The target is a SnoaL-like domain-containing protein from Geodermatophilus. The site considered here comprises the face of a helix, neighbouring strands and loops, and a stretch near the C-terminus. It is largely nonpolar, with scattered acidic residues.

The target sequence is: MASGLALQDIHPAVERTVDDGDVEGFVALYTADACLVGPDGATVVGAEAIREAMTPLFALRGRMTVTTRHVVEVGDLALMSSEWSYTAGDVRLSGITSEVVQRQPDGGWLYVIDHPYAAPASGATAPEAQAPATAGA

The binder is a nanobody of 118 residues, starting from: QVQLVETGGGLVQAGGSLRLSCATSGFTLKYFDMGWYRQAPGKERELVASITRGGSTNYADSVKGRFTISRDNAKNTISLEMNSLKPDDTAVYYCNIILFGGLTLDNWGQGTQVTVSS

This is the structural model for those sequences.
Amino acid sequence: MASGLALQDIHPAVERTVDDGDVEGFVALYTADACLVGPDGATVVGAEAIREAMTPLFALRGRMTVTTRHVVEVGDLALMSSEWSYTAGDVRLSGITSEVVQRQPDGGWLYVIDHPYAAPASGATAPEAQAPATAGA
Amino acid sequence: QVQLVETGGGLVQAGGSLRLSCATSGFTLKYFDMGWYRQAPGKERELVASITRGGSTNYADSVKGRFTISRDNAKNTISLEMNSLKPDDTAVYYCNIILFGGLTLDNWGQGTQVTVSS
């Protein structure tokens, strides 16, 4: 149950869901209309789209480390940033985030906007993003 | 862990055909979108074809109508049928997983050389 998480528990919950391969637990950290931003700036909106976008990463059964960089809480909104790394065997991904979470009626916090690729991780080259073929969806 | 092995390249005359194969292991192929990329000498690697988990395909304008990407999840294989080859198709060809936003893994295979002579 993602509703009811304290603000400081959001990043640990992300780590736990990834480490456990728990894509449903991960999606539960987002509001119903939340936006996830990709490295190319494209976005997906809503739980089903976020699940689809993230399922491959969870299927690799890697491990994630998330280190909070800052948290700025104003009323029912918080702006957060973290540095994350993900490894699955020889596969490595990393980034620095820009995140907006919102306090829910039950007092817990959920993501409204999650941008995991706002900047490259410290000392890392930005994740390689290859443009899809131009012939559309 | 994740491994991608490309085969099927070779030397062919312009107008000819080749079929490339990508053997995958270390992941369950049916959960992943996949792409074929190529890299010519002195050029950046470019996506030439992609195929989603659901079978939808996309192609770069330069290969549209000539290349066909396909997948066989039971055999852990992605294929690229290349017809009407041109000298400009000369490159090393690679397959890879495509993640959200077009992100690829850093774990490229050795690739397979395609050389098209005029």

Numbering is sequential along each chain and follows no antibody scheme. All structures and binding outcomes are computational estimates, and none has been measured.

In the starting model, binder Y31, F32 and R53 lie along the target helix between E52 and L60. In CDR3, F100 rests against target L36, V37, G38, V44 and A53, L103 against target Y117 and P127, and L105 against target V91. Each variant mutates the parent sequence, meaning the best binder design so far, and replaces it only if predicted to bind better.

The variant carrying L103→E and T104→I is predicted to lose affinity for the target. Glutamate keeps the contact with target P127 but exchanges Y117 for L93, I104 settles against target E128, and the binder shifts. A carboxylate among nonpolar side chains is a plausible cost, although the effects of the two mutations cannot be separated.

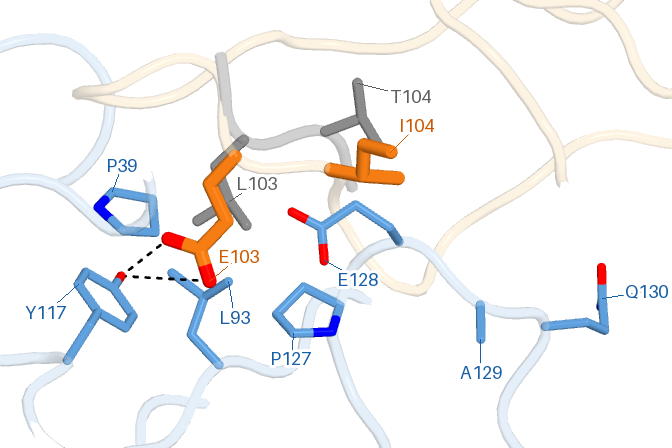
L103→E and T104→I near target L93, Y117, P127 and E128, with old side chains in gray, new ones in orange and target residues in blue. These views use one predicted model apiece and draw its polar contacts as dashes; the text goes by what most predictions agree on, which may be fewer bonds.

Set against the parent sequence, Y59→L with L103→V is a predicted tie, and neither is retained. Valine meets target P39 in place of Y117 and P127, while binder position 59 gives up only a glancing contact with target A135. A smaller branched hydrophobe thus seems tolerable at position 103.

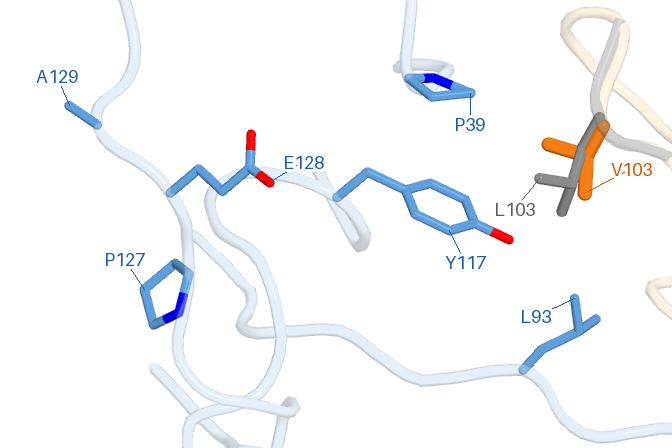
L103→V beside target P39, Y117 and P127.

Y59→W with L103→A is expected to lower affinity sharply. The complex can no longer be modelled reliably, so no new contacts can be described. Alanine removes most of the side chain that lies against target Y117 and P127, and tryptophan may be hard to accommodate near target A135. Either could be responsible.

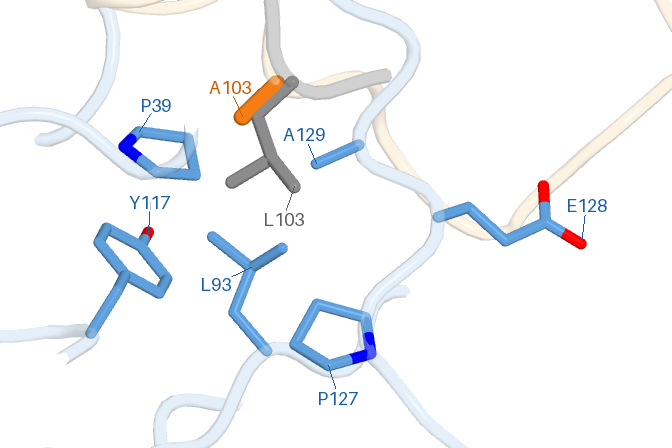
L103→A with target P39, Y117 and P127.

As a result of G101→S and D106→Q, predicted affinity is lost. Serine adds packing against target P39 and a hydrogen bond to D40, both of which glycine only grazes, and glutamine removes a negative charge beside target E128. These changes look favourable, so the contacts do not explain the outcome.

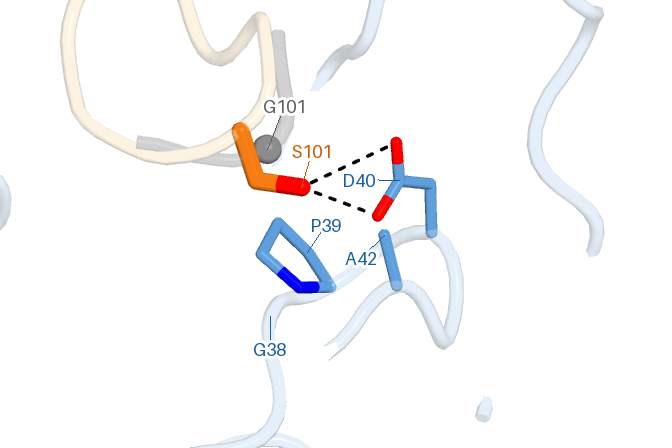
G101→S next to target G38, P39 and D40.

Introduced together, T28→D and L103→G are a setback for modelled binding. Position 28 has no stable target contact before or after. Glycine at 103 gives up target Y117 and P127 for a faint touch on P39, and the binder moves. Lost packing and a more flexible loop are the likelier causes.

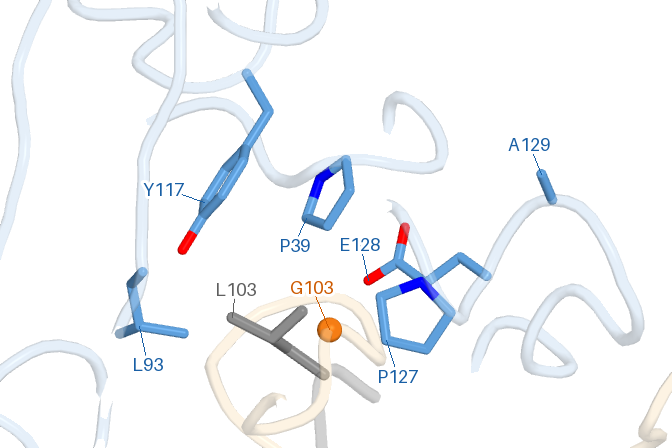
L103→G among target P39, Y117 and P127.

The pair Y31→D and L103→I is classed as affinity-enhancing by the prediction, and both mutations enter the parent sequence. As the binder repositions, isoleucine lies against target P39 and Y117, while position 31 trades its packing on target A59 for a slight contact with P56. Isoleucine may combine the branching of valine with enough bulk to reach Y117, but the aspartate could also contribute.

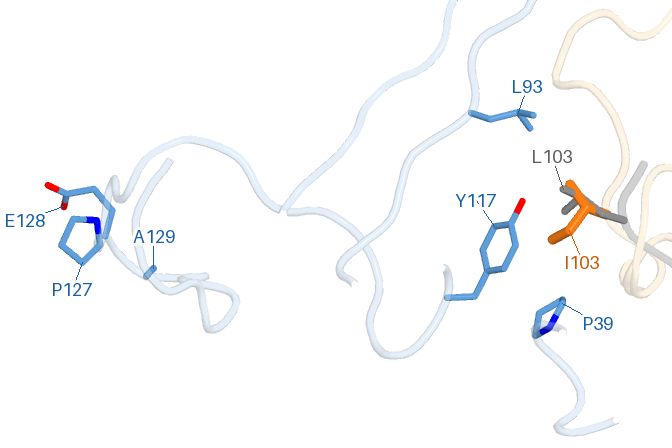
L103→I alongside target P39, Y117 and P127.

The F27→I, L99→D variant is predicted to lose much of its affinity. No dependable binding geometry emerges, even though the original residues make only light contacts, F27 with target L60 and L99 with target P56, L57 and L93. Aspartate probably pays heavily for shedding water in such nonpolar surroundings, and replacing F27 may also disturb the shape of CDR1.

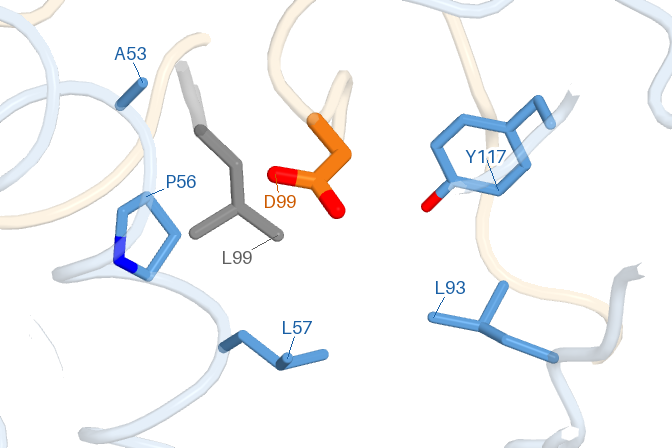
L99→D near target P56, L57 and L93.

Comparing F100→R and T104→N with the parent sequence gives a large predicted advantage to the parent. The variant cannot be placed on the target with confidence. T104 only brushes target L93, whereas F100 covers the patch formed by target L36, V37, G38, V44 and A53. This patch offers no charged partner for arginine, which makes F100→R the more likely source of the loss.

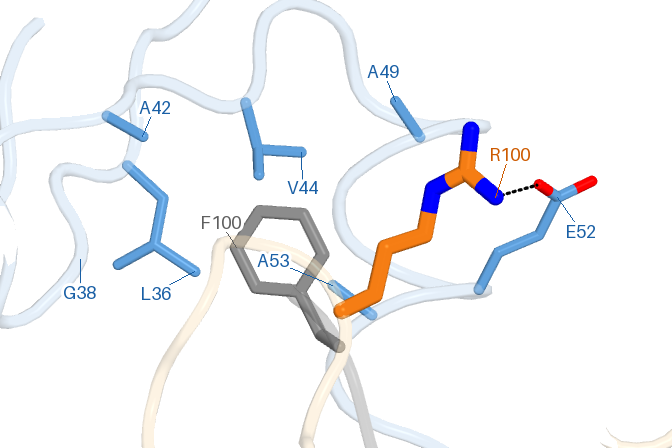
F100→R with target L36, G38, V44 and A53.

F32→M with L105→V is expected to raise affinity, and both are carried forward. Each keeps its target partners: P56, A59 and L60 for methionine, and V91 for valine. The binder shifts, however, bringing its D31 onto target A59, its L99 onto target P56 and its R53 into a salt bridge with target E52. The more flexible methionine and smaller valine may let neighbouring residues sit better against the helix.

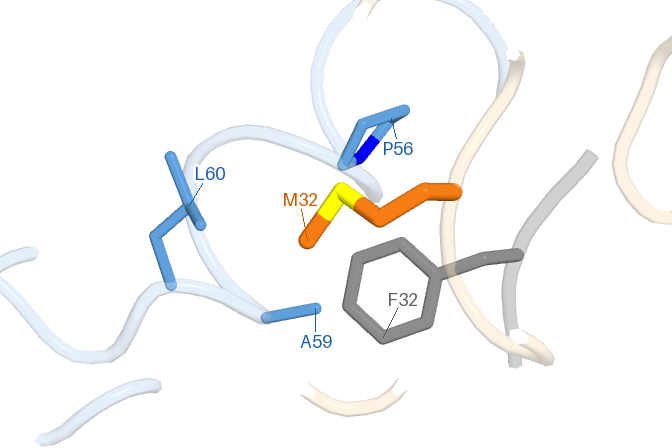
F32→M against target P56, A59 and L60.

With L99→E and V105→H, a large part of the computed affinity is lost. In the parent sequence, L99 rests on target P56 and L57 and V105 on target V91, whereas the variant has no credible bound arrangement. Both mutations put polar groups at nonpolar contacts. Together with the L99→D variant, this suggests that position 99 is ill suited to an acid, though neither acid is tested alone.

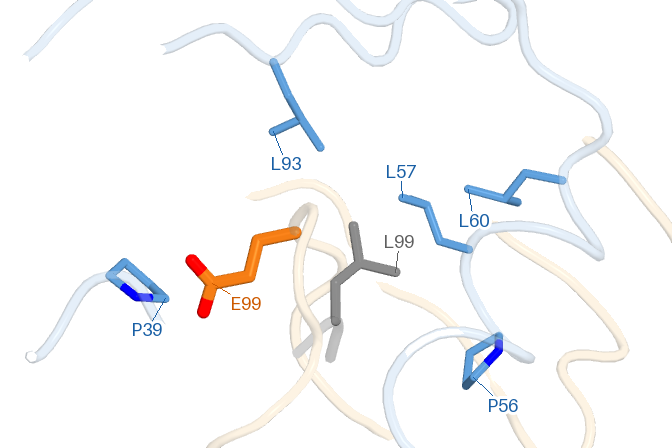
L99→E beside target P56, L57 and L60.

In this binder, T28→D with D33→N is a predicted improvement and gives the next parent sequence. Both positions acquire slight contacts, D28 with target A59 and R61 and N33 with target P56. Binder I97 and L99 gain packing on target L60, while binder D31 and M32 leave target A59 and binder R53 loses its hydrogen bond to the target E52 backbone. Moving a negative charge toward R61 may help. T28→D also occurs in the unfavourable L103→G variant, so its own value remains uncertain.

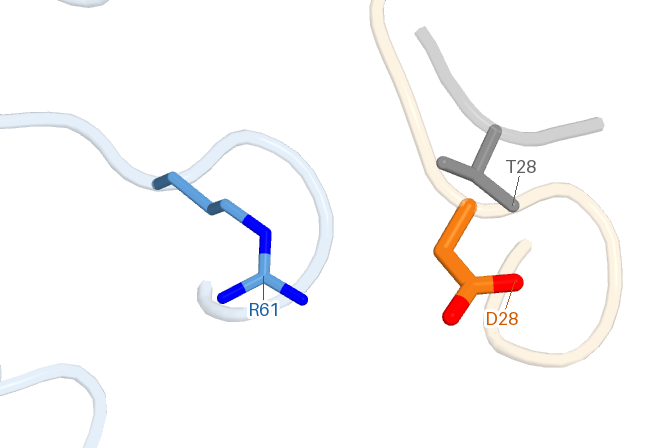
T28→D near target R61.

The prediction marks N33→R with Y59→H as strongly affinity-reducing. Arginine only skims target P56, A135 and G136, and position 59 remains without a stable contact. Binder D31 and M32 return to target A59, but binder F27 and I97 come away from target L60. The long, charged side chain may unsettle the packing around L60, although these changes account only loosely for so large a loss.

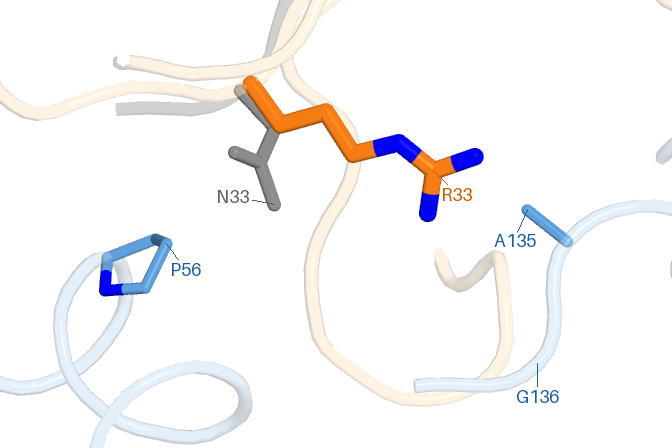
N33→R with target P56, A135 and G136.

The variant with R53→L and N107→T is predicted to gain affinity, and both mutations are kept. Arginine forms a salt bridge with target E52 and contacts T55, whereas leucine lies across E52, T55 and P56. Position 107 stays marginal near target V91, and binder L99 loses its packing on target L57. An exposed salt bridge often yields little net energy, so nonpolar coverage of the helix may be worth more here.

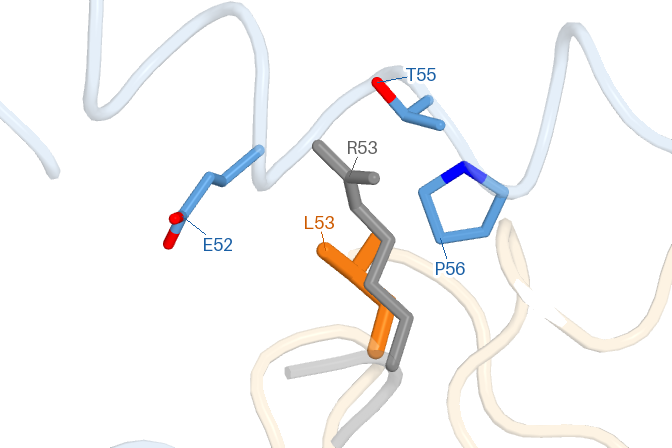
R53→L along target E52, T55 and P56.

Between the F100→G, G102→T variant and the parent sequence, the computed advantage lies with the parent. Glycine vacates the target patch around L36 and V44 and merely grazes P39. Threonine lacks the backbone hydrogen bond that G102 makes with target Q130, retaining just a faint contact with target D40, and the binder shifts. Either loss could weaken the modelled interface.

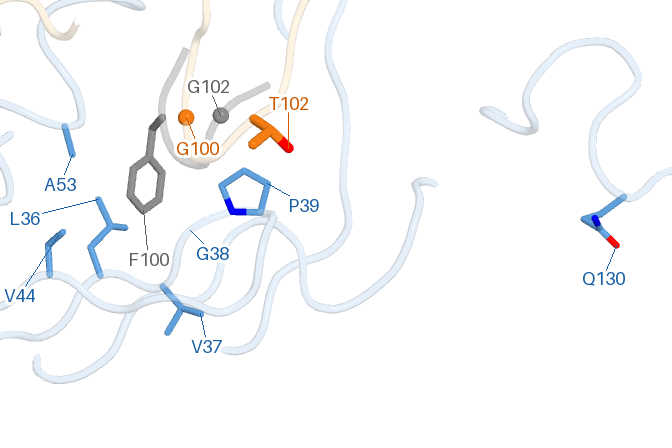
F100→G and G102→T with target L36, V37, G38, V44, A53 and Q130.

N33→M with N58→T is expected to leave affinity about intact, and the parent sequence stands. Methionine reaches target T134, and position 58 moves from target G136 to P132. Target A131 also gains packing from binder I98 and a backbone hydrogen bond from binder G102. These added contacts bring no clear benefit, perhaps because the C-terminal stretch is flexible and costly to hold in place.

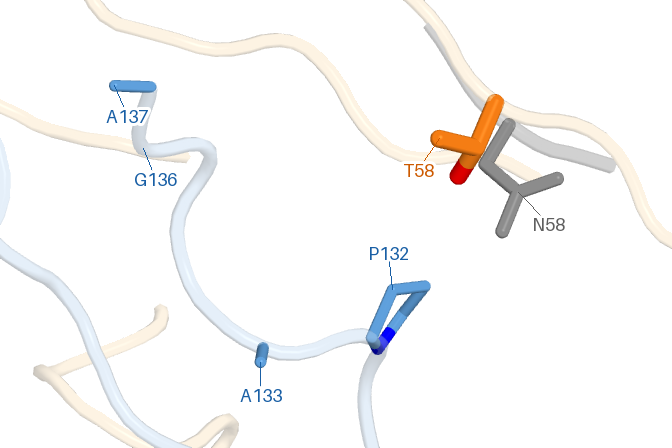
N58→T near target P132, A133 and G136.

As a consequence of N33→D and G102→L, modelled affinity falls. The restored aspartate presses on target P56, and leucine meets target P39 and D40 at the expense of the backbone hydrogen bond to Q130. In the shifted complex, binder L99 regains target L57, but binder F100 leaves target L36, V37 and G38 and meets Y117. A side chain at 102 may distort CDR3, though the returning charge at 33 could share the responsibility.

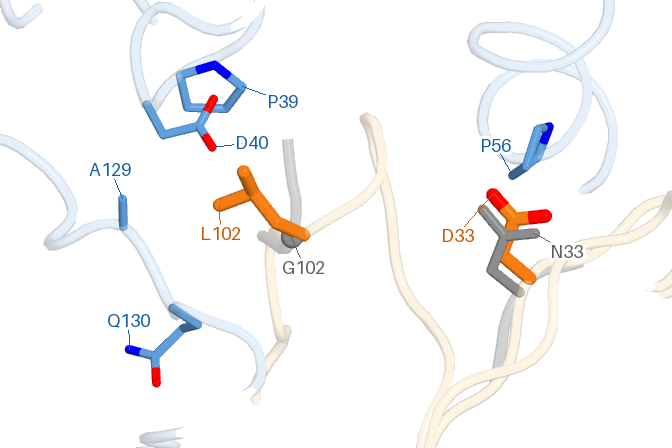
G102→L and N33→D with target P39, D40, P56 and Q130.

Introduced into the parent sequence, M32→V and F100→G are a severe setback for predicted binding. No trustworthy complex is obtained. The aromatic contact with the target strands is again removed, and valine may be too short to replace methionine against target P56 and L60. Weakening both regions at once could explain why this variant fares worse than the other one carrying F100→G.

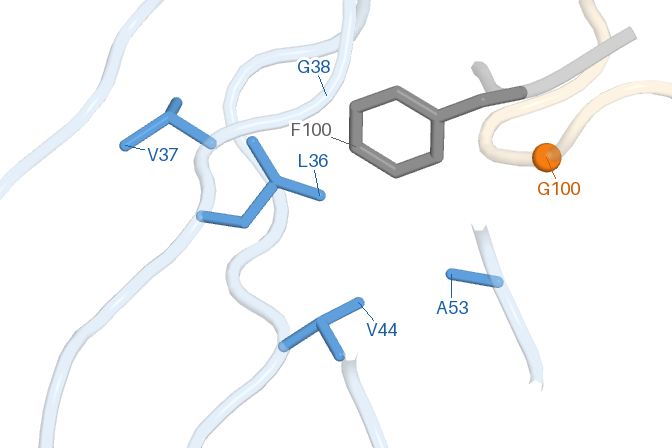
F100→G beside target L36, V37, G38, V44 and A53.

The best design overall carries T28→D, Y31→D, F32→M, D33→N, R53→L, L103→I, L105→V and N107→T. It is predicted to bind far better than the starting design, and its interface is modelled with confidence.

Its sequence is: QVQLVETGGGLVQAGGSLRLSCATSGFDLKDMNMGWYRQAPGKERELVASITLGGSTNYADSVKGRFTISRDNAKNTISLEMNSLKPDDTAVYYCNIILFGGITVDTWGQGTQVTVSS

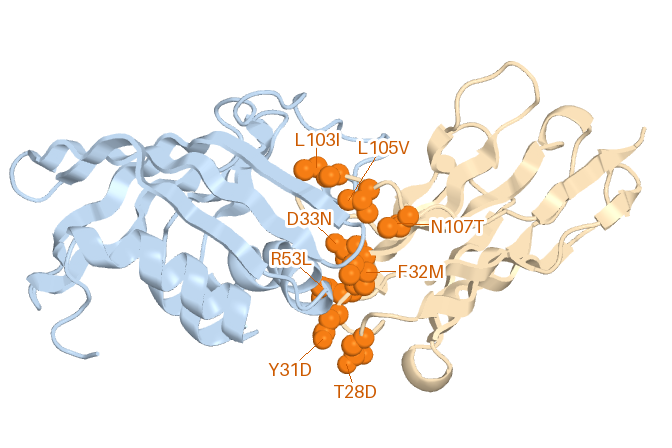
The final complex, with the target in pale blue, the binder in pale orange and the side chains that differ from the start as orange spheres.

Against this target, the predictions favour a mainly hydrophobic interface centred on CDR3. Binder position 100 suits an aromatic ring spread over target L36, V37, G38, V44 and A53. Position 103 suits a branched aliphatic residue, with isoleucine reaching target P39, Y117 and P127, and valine at 105 suffices to cover target V91. Glycine at 102 preserves a backbone hydrogen bond with target Q130. Along the target helix, the preferred design places M32, L53, I97 and L99 over target T55, P56 and L60, with a neutral residue at binder position 33. Binder Q1, Y37, L47 and N58 complete the rim at target D90, Q130, P132 and G136, respectively.

The predictions disfavour acids at binder positions 99 and 103, arginine at 33 or 100, glycine at 100, glycine or alanine at 103, and larger residues at 102. Because the mutations come in pairs, each of these preferences is an inference. Taken together, they favour keeping the helix and strands covered by well-fitting nonpolar side chains over adding side-chain hydrogen bonds or contacts at the edge of the site.